Researcher: This site poses a problem of mixed chemistry. It offers an exposed strand edge, whose backbone needs hydrogen-bond partners, beside a sheet face where greasy side chains lie among charged ones. The target is a Defence against restriction A C-terminal domain-containing protein from Eubacteriales, possibly just one domain of it.

Target sequence: MSILNNAYGDTIEARLRYIGATDIRKVHGILYFIEFEIDNNLKVSYTYNINAKNKYFLQRIKPYPIPEGVFEKEYEVVSFIEKDIKKFTNAKKSNNFDLFLKINNELNTICLDIEKLFLNYNIDKMDLERLKAELDDILNLFENSKKRSPKINMDNK

Starting minibinder, 81 residues: GRFDDDEDEQIMAIVMQMLSQFFEILLEHGDSPEDREELLELIAEAIAEELRQYFGDDVRVDLSQDGNVIDVTIVIASRRR

Co-folded model of the target and the binder:
């Protein structure tokens, strides 16, 4: 244990207690950022954090943000990233890849905008019901497209 | 305990999500120590403001960057009743 943690590292906490804070919670984390470039024009990037129980929290940032999961071992994170890069390398070959990226980026924008809309405006119930109906139509489109489309068979060795 | 650890994980997930929006800007401005420190302070305040909306407490965020690693310290102080 460092003497500095006892004398200097907690100066902010001590100052907060001095001015009257009664419950102080400190959260510390180290975030790692990793970036790959596929064929000089597609960036795939990740961030991960290791918590106090040595669990790894992994998020993909690019080409569109998505939480990937919680892992117990570093090699599982590496293995996941390796497989994810392979999937993107293959998917990039599709004529539909650019459209796929645009759709996912728009979905992320919609998620952010819905939250801002509801939290900052007194929104009419009819507008919310209309929005829900449009989202339901999109979900039905996903299900119908899945039924018409052959699966990509990655498990055939 | 264990419940507090789950909330710490949720806090860090929010920070990770917000930092992903700024990471390219951090890499582009990494050549000037003054510009980097100023940018980190602006991002830290943006994160603190977002966390204050989630928790309703006084929140302070401190960020330091070394290459592709960002050290994050978050202090949440509950107010008196």
């Amino acid at each position: 244990m460092s003497i500095l943690n006892n004398a200097y590292g907690d100066t902010i906490e001590a100052r907060l207690r001095y001015i009257g804070a009664t419950d102080i919670r400190k959260v510390h984390g180290i975030l790692y950022f990793i970036e790959f470039e596929i064929d000089n024009n597609l960036k795939v990037s990740y961030t991960y954090n290791i918590n106090a129980k040595n669990k790894y929290f992994l998020q993909r940032i690019k080409p569109y943000p998505i939480p990937e999961g919680v892992f117990e071992k570093e090699y599982e994170v590496v293995s996941f990233i390796e497989k994810d890069i392979k999937k993107f390398t293959n998917a990039k070959k599709s004529n539909n890849f650019d459209l796929f990226l645009k759709i996912n980026n728009e979905l992320n924008t919609i998620c952010l905008d819905i939250e801002k809309l509801f939290l900052n405006y007194n929104i009419d119930k009819m507008d919310l019901e209309r929005l829900k109906a449009e989202l339901d139509d999109i979900l039905n489109l996903f299900e119908n497209s899945k039924k018409r489309s052959p699966k990509i068979n990655m498990d055939n060795k | 305990g264990r419940f507090d650890d789950d909330e710490d994980e949720q806090i860090m997930a929010i920070v990770m999500q917000m930092l992903s929006q700024f990471f390219e800007i951090l890499l582009e401005h990494g050549d000037s120590p003054e510009d980097r420190e100023e940018l980190l302070e602006l991002i830290a305040e943006a994160i603190a403001e977002e966390l204050r909306q989630y928790f309703g407490d006084d929140v302070r965020v401190d960020l330091s960057q070394d290459g592709n690693v960002i050290d994050v310290t978050i202090v949440i102080a509950s107010r008196r009743r």

How do they fit together?

Modeller: All structures and outcomes here are computed, not measured, so the predicted effects on binding may be mistaken. The binder's second strand pairs with the target's edge, from D23 to F33. Its first helix lies across the sheet, covering the target's V27, L31 and F33, while its acidic residues reach the target's R25, K53 and K62. Each candidate is compared with the baseline, the best design so far.

Researcher: What comes of R to V at position 2 and V to I at position 75?

Modeller: The candidate scores level with the baseline, which stays. Loop position 2 has no lasting target contact either way. On the pairing strand, the longer I75 rests against the target's I12, where valine only grazed the surface, but no benefit shows.

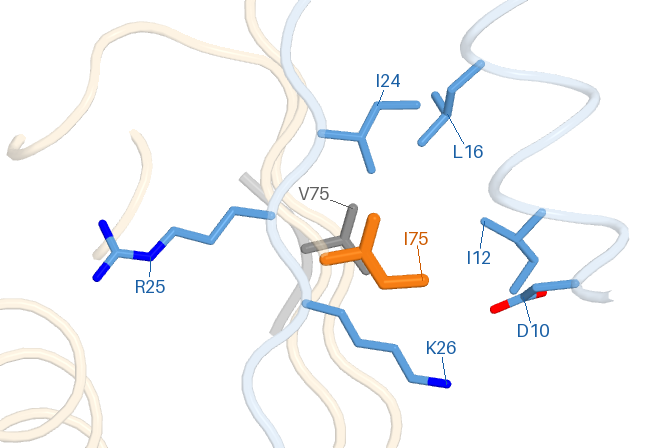
V to I at position 75 near the target's I12, L16 and I24, with the old side chain gray, the new one orange and target residues blue. The close-ups each come from a single predicted structure, whose polar contacts are dashed; the text follows the consensus of the predictions, so the two can differ.

Researcher: And M to F at position 12 with E to Q at position 24, both in the first helix?

Modeller: That scores below the baseline and is dropped. No reliable binding arrangement emerges, so the new contacts are unknown. The binder's M12 lay over the target's V27, G29 and L31, where a rigid ring may fit poorly. Glutamine also lacks the charge that paired E24 with the target's K62. Either swap could be responsible.

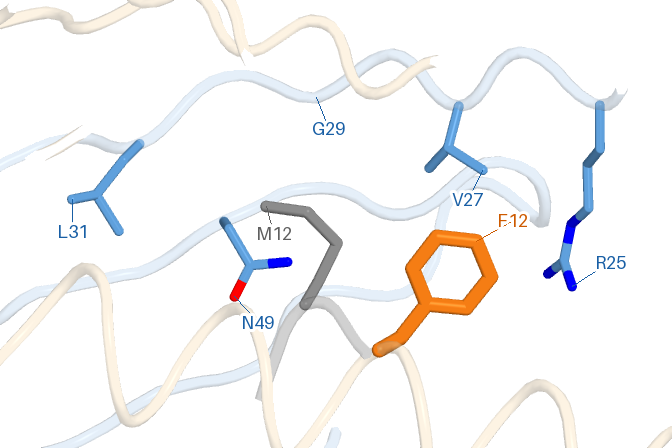
M to F at position 12, with the target's V27, G29 and L31.

Researcher: What about L to F at position 27 and E to H at position 28, where that helix ends?

Modeller: This pair scores above the baseline and replaces it. Neither old residue held a contact. Now the binder's F27 meets the target's F33, and its F23 also reaches the target's S45, while the new histidine stays free. Extra aromatic packing is a plausible cause, though the swaps are not separated.

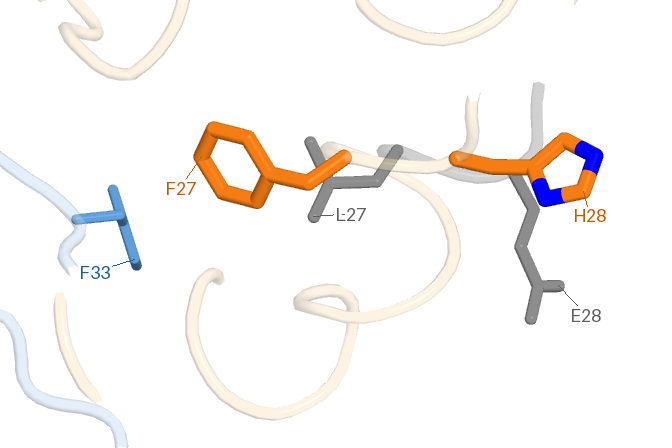
L to F at position 27 and E to H at position 28, with the target's F33.

Researcher: Take M to R at position 16 and I to L at position 76.

Modeller: The result scores above the baseline, and both swaps carry forward. In mid-helix, methionine lay against the target's L31, T47, Y48 and N49. Arginine keeps L31, adds F57, hydrogen-bonds to N49 and forms a salt bridge with E68. Its long stem and charged tip seem suited to a greasy patch with a polar rim. Position 76 keeps its backbone bond to the target's R25, and the binder's H28 now bonds to the target's E35.

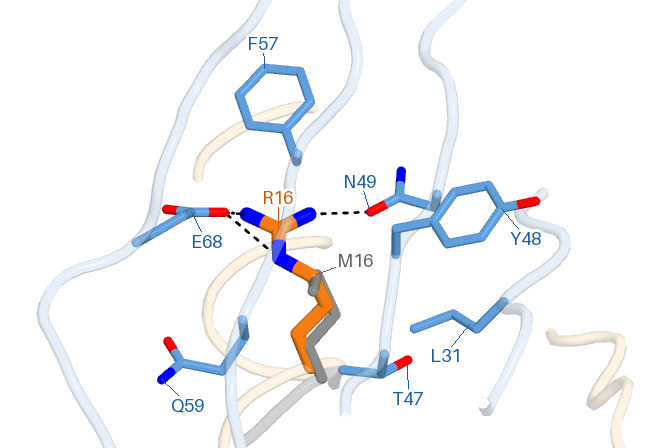
M to R at position 16, with the target's L31, N49, F57 and E68.

Researcher: Suppose we combine V to L at position 15, R to M at position 16, V to I at position 69 and L to I at position 76.

Modeller: That scores far below the baseline and is set aside. M16 touches the target's L31 and T47 but lacks arginine's links to N49, F57 and E68. L15 only brushes the target's L31, which valine sat against. The two strand positions keep their contacts. I suspect the missing arginine, but four swaps share the result.

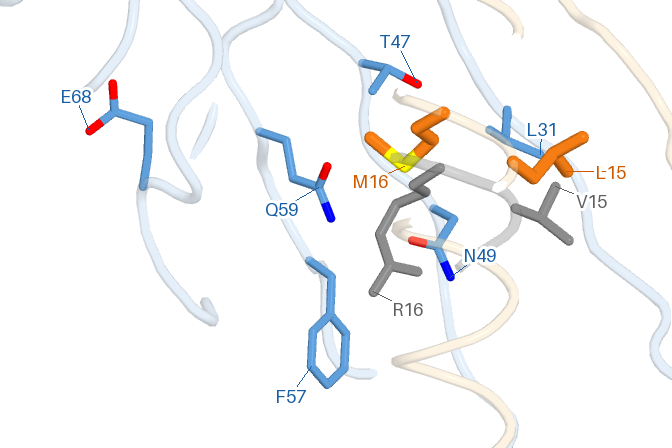
R to M at position 16 and V to L at position 15, with the target's L31, N49 and E68.

Researcher: How about D to W at position 5, D to Q at position 8, H to D at position 28 and A to D at position 77?

Modeller: It scores about even, leaving the baseline in place. W5 trades a salt bridge with the target's K53 for packing against A52 and K53. Q8 eases away from the target's V27, D28 loses the bond to the target's E35, and position 77 remains marginal. These outlying contacts appear negotiable.

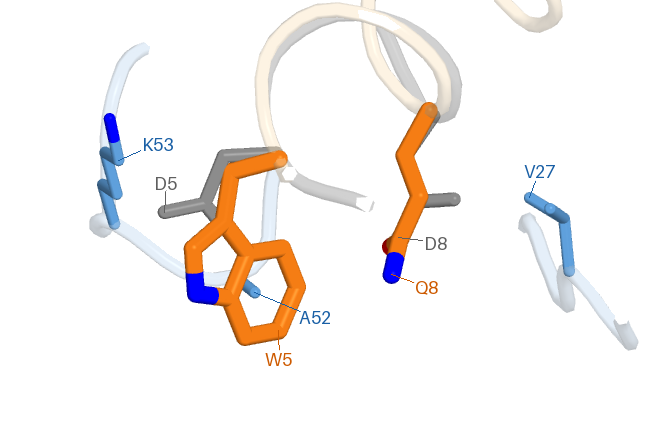
D to W at position 5 and D to Q at position 8, with the target's V27, A52 and K53.

Researcher: What happens with L to W at position 19 and L to W at position 76?

Modeller: The candidate scores far below the baseline and is discarded. W19 keeps the target's L31 but loses F33, while W76 adds packing on the target's R25 and V27. The binder's V15 and F23 shed contacts, and its R60 ends up near the target's like-charged R15. Two bulky rings may shift how the helix sits.

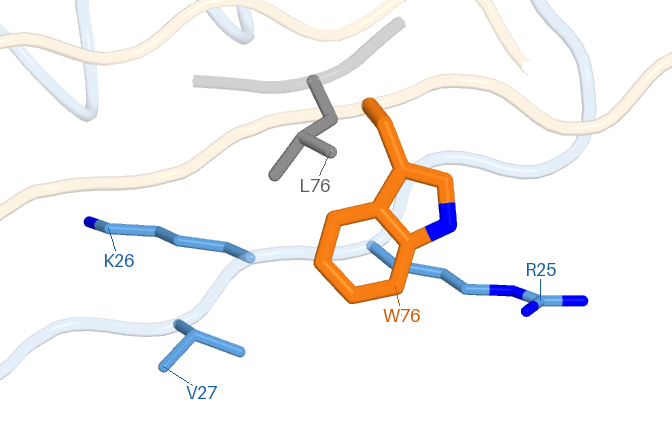
L to W at position 76, with the target's R25, K26 and V27.

Researcher: Consider E to S at position 9, M to S at position 12, F to Y at position 27 and H to D at position 28.

Modeller: Far below the baseline is where that scores, so nothing is kept. The placement is too uncertain to read contacts. The binder's E9 engaged the target's N51 and F57, and its M12 covered V27, G29 and L31. Small, polar serines would probably leave those surfaces bare. Aspartate at 28 was tolerated earlier, but the tyrosine cannot be cleared.

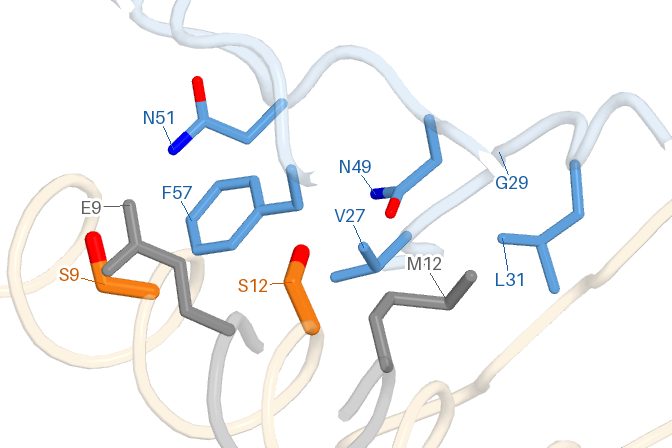
M to S at position 12 and E to S at position 9, with the target's V27, L31, N51 and F57.

Researcher: And F to V at position 55 with V to H at position 75?

Modeller: They score on a par with the baseline, which stands. Position 55, in the second helix, stays off the target. H75 leans on the target's I12 and K26 more than valine did, while the binder's V15 leaves the target's L31. Again, more contact at 75 brings no evident gain.

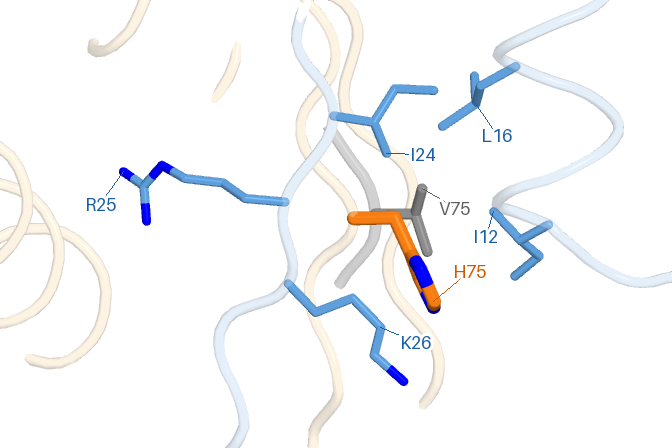
V to H at position 75, with the target's I12 and K26.

Researcher: What of E to D at position 9, F to Y at position 23, D to E at position 71 and V to I at position 75?

Modeller: This candidate scores above the baseline, and all four swaps are adopted. Y23 keeps the ring's packing on the target's F33, S45, I61 and K62, and now hydrogen-bonds to E35. D9 retains the target's N51 and F57, sitting more snugly against N51. E71 still bonds to the target's H28, and I75 makes only glancing contact. The binder's R80 also gains a backbone bond to the target's T22. A hydroxyl meeting a carboxylate is an attractive explanation, but the tyrosine is not isolated.

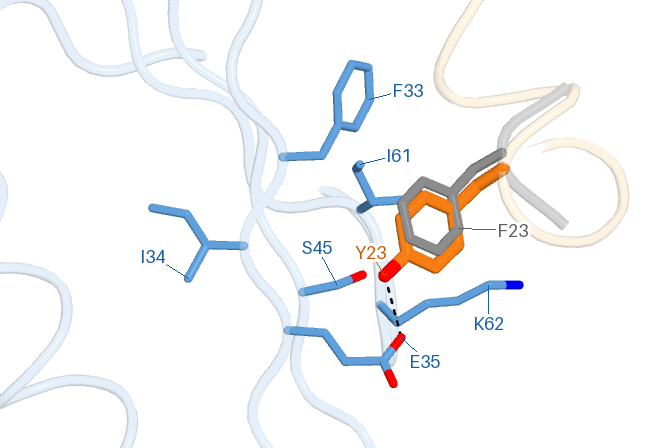
F to Y at position 23, with the target's F33, E35, S45, I61 and K62.

Researcher: How do F to L at position 3 and T to D at position 73 fare?

Modeller: They score level, so the baseline holds. Loop position 3 is off the target before and after. On the strand, D73 exchanges threonine's packing on the target's K26 for a hydrogen bond to the target's H28, apparently an even trade.

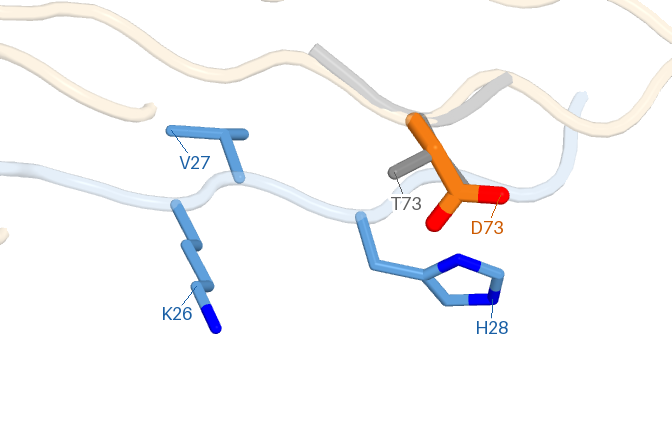
T to D at position 73, with the target's K26, V27 and H28.

Researcher: What about G to S at position 1 and E to D at position 24?

Modeller: The pair scores much like the baseline and is not kept. Position 1 stays clear of the target. The shorter D24 loses packing against the target's K62 but preserves the salt bridge, suggesting that either acid serves.

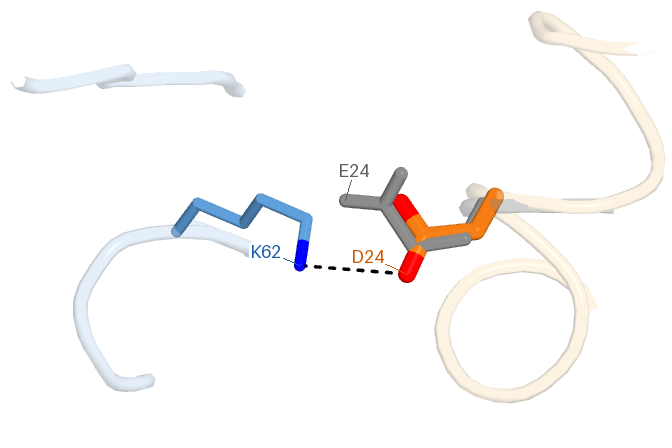
E to D at position 24, with the target's K62.

Researcher: Take R to Y at position 60 and I to V at position 70.

Modeller: That scores even with the baseline, which remains. Y60, on the first strand, finds the target's L16, where arginine had no settled partner. V70 preserves the backbone pairing with the target's L31 and the packing on F33, so one carbon fewer seems acceptable.

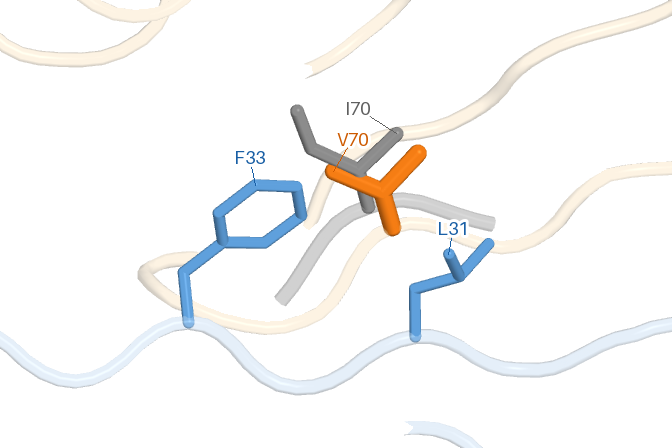
I to V at position 70, with the target's L31 and F33.

Researcher: Suppose we make D to E at position 6, E to R at position 7, L to F at position 19 and R to A at position 60.

Modeller: It scores alongside the baseline without displacing it. F19 covers the target's L31 and F33 as leucine did, and positions 6 and 60 stay unengaged. R7 forfeits the salt bridge to the target's R25. The binder's R16 loses its bridge to the target's E68 but gains packing on Q59, so neither bridge looks indispensable.

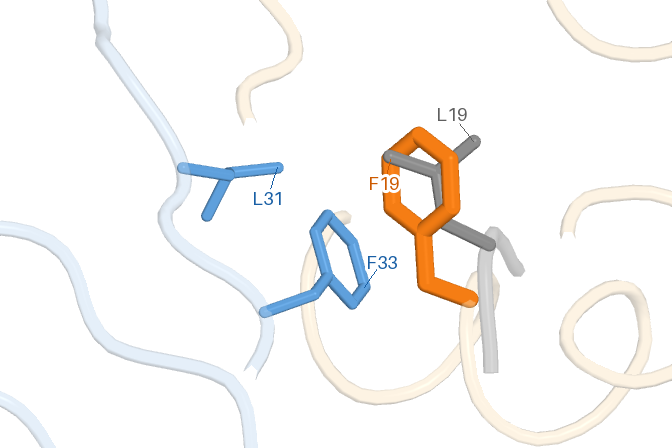
L to F at position 19, with the target's L31 and F33.

Researcher: And D to T at position 4, I to A at position 25, D to E at position 66 and I to V at position 70?

Modeller: Together they score no differently, and the baseline stays. The binder's positions 25 and 66 lie outside the interface. T4 keeps a bond to the target's R25 that involves backbone, and V70 again holds the target's L31 and F33.

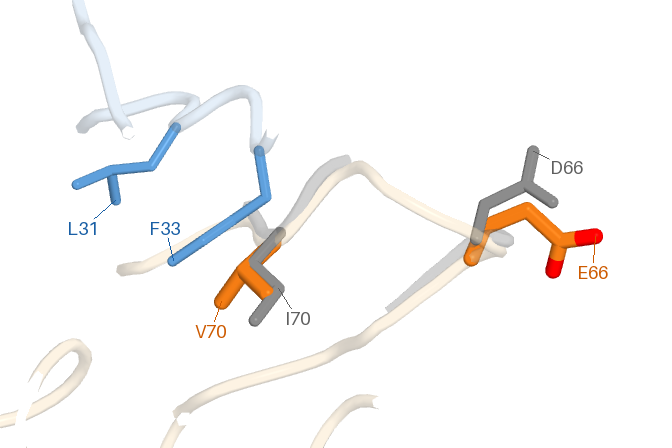
I to V at position 70 and D to E at position 66, with the target's L31 and F33.

Researcher: What comes of G to S at position 1 and I to V at position 74?

Modeller: This scores level too, leaving the baseline unchanged. S1 has no partner, and V74 keeps the backbone pairing with the target's V27. Both valine and isoleucine branch near the backbone, which generally suits a strand.

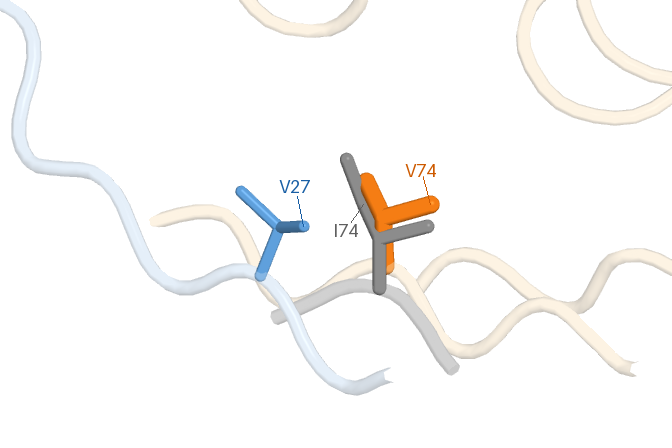
I to V at position 74, with the target's V27.

Researcher: How about F to L at position 3, D to T at position 4, D to E at position 8 and I to V at position 74?

Modeller: The candidate scores about the same and is passed over. The binder's positions 4, 7 and 8 all release the target's R25, but L3 now rests on it and D57 supplies a salt bridge. V74 stays paired. The target's R25 seems to accept alternative partners.

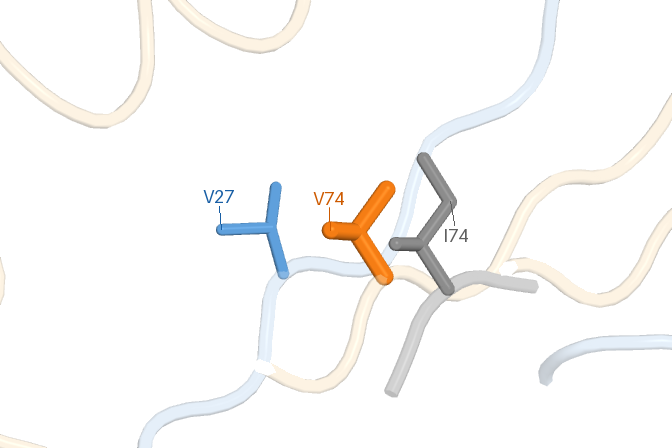
I to V at position 74, beside the target's V27.

Researcher: Consider E to Y at position 37, E to Y at position 71, I to S at position 74 and R to A at position 79.

Modeller: It scores far below the baseline and is dropped. No dependable complex is predicted, so any cause is conjecture. The binder's E71 bonded to the target's H28, and its I74 paired with the target's V27. Tyrosine might disrupt the first contact, while serine might weaken the strand or the binder's core. Positions 37 and 79 had little or no target contact.

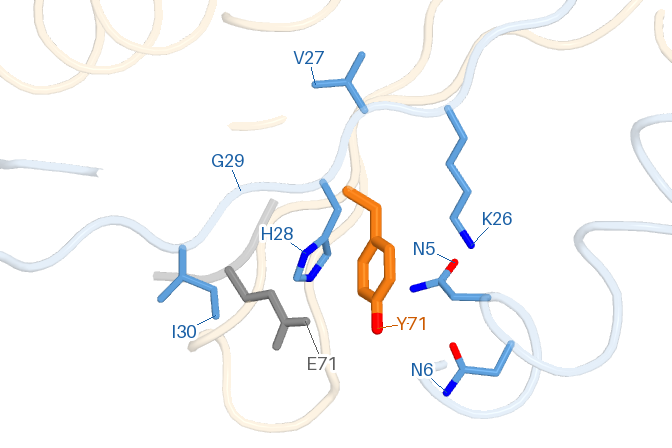
E to Y at position 71, laid onto the earlier design's pose, with the target's K26, H28 and I30.

Researcher: And S to T at position 64 with I to V at position 74?

Modeller: They score on a par with the baseline, which is retained. Position 64, on the first strand, stays away from the target, and V74 keeps its backbone bond to the target's V27. Small packing shifts along the helix appear to cancel out.

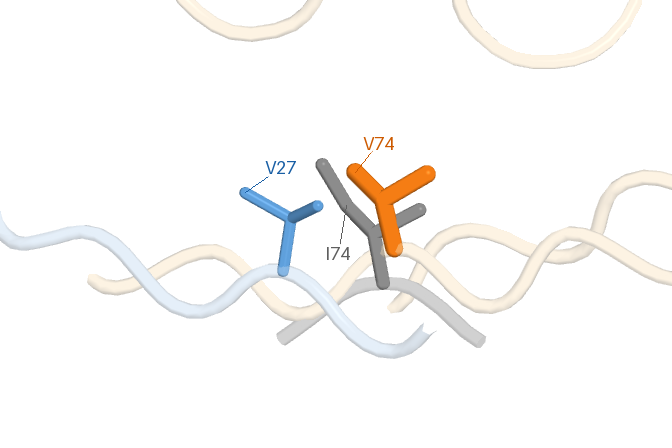
I to V at position 74, shown with the target's V27.

Researcher: Which design is best overall?

Modeller: The one carrying D9, R16, Y23, F27, H28, E71, I75 and L76. It scores far above the starting design, with a confidently predicted interface.

Final sequence: GRFDDDEDDQIMAIVRQMLSQFYEILFHHGDSPEDREELLELIAEAIAEELRQYFGDDVRVDLSQDGNVIEVTIILASRRR

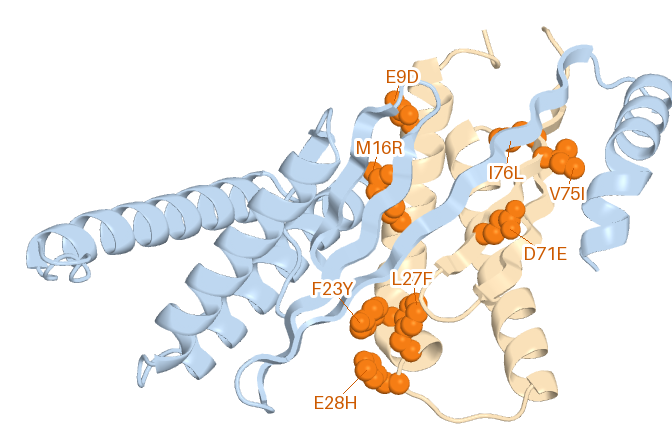
The final complex, with the target pale blue, the binder pale orange and side chains that differ from the start as orange spheres.

Researcher: So what does this target want from a binder?

Modeller: The predictions favor a strand whose even positions from 68 to 78 pair with the target's edge, with isoleucine or valine at 70 and 74 and an acid at 71 facing the target's H28.

Along the binder's helix, they favor methionine at 12 and leucine or phenylalanine at 19 over the target's L31. Arginine at 16 spans that greasy patch and its polar rim. Tyrosine at 23 and phenylalanine at 27 meet the target's F33, with the hydroxyl reaching E35. Acids at 9 and 24 suit the target's N51 and K62. The binder's first few residues and position 75 look permissive.

Most evidence comes from grouped swaps, so the warnings are provisional. The predictions argue against paired tryptophans at 19 and 76, and against combinations that put serine or a ring at 12, remove arginine from 16, or bring tyrosine to 71 and serine to 74.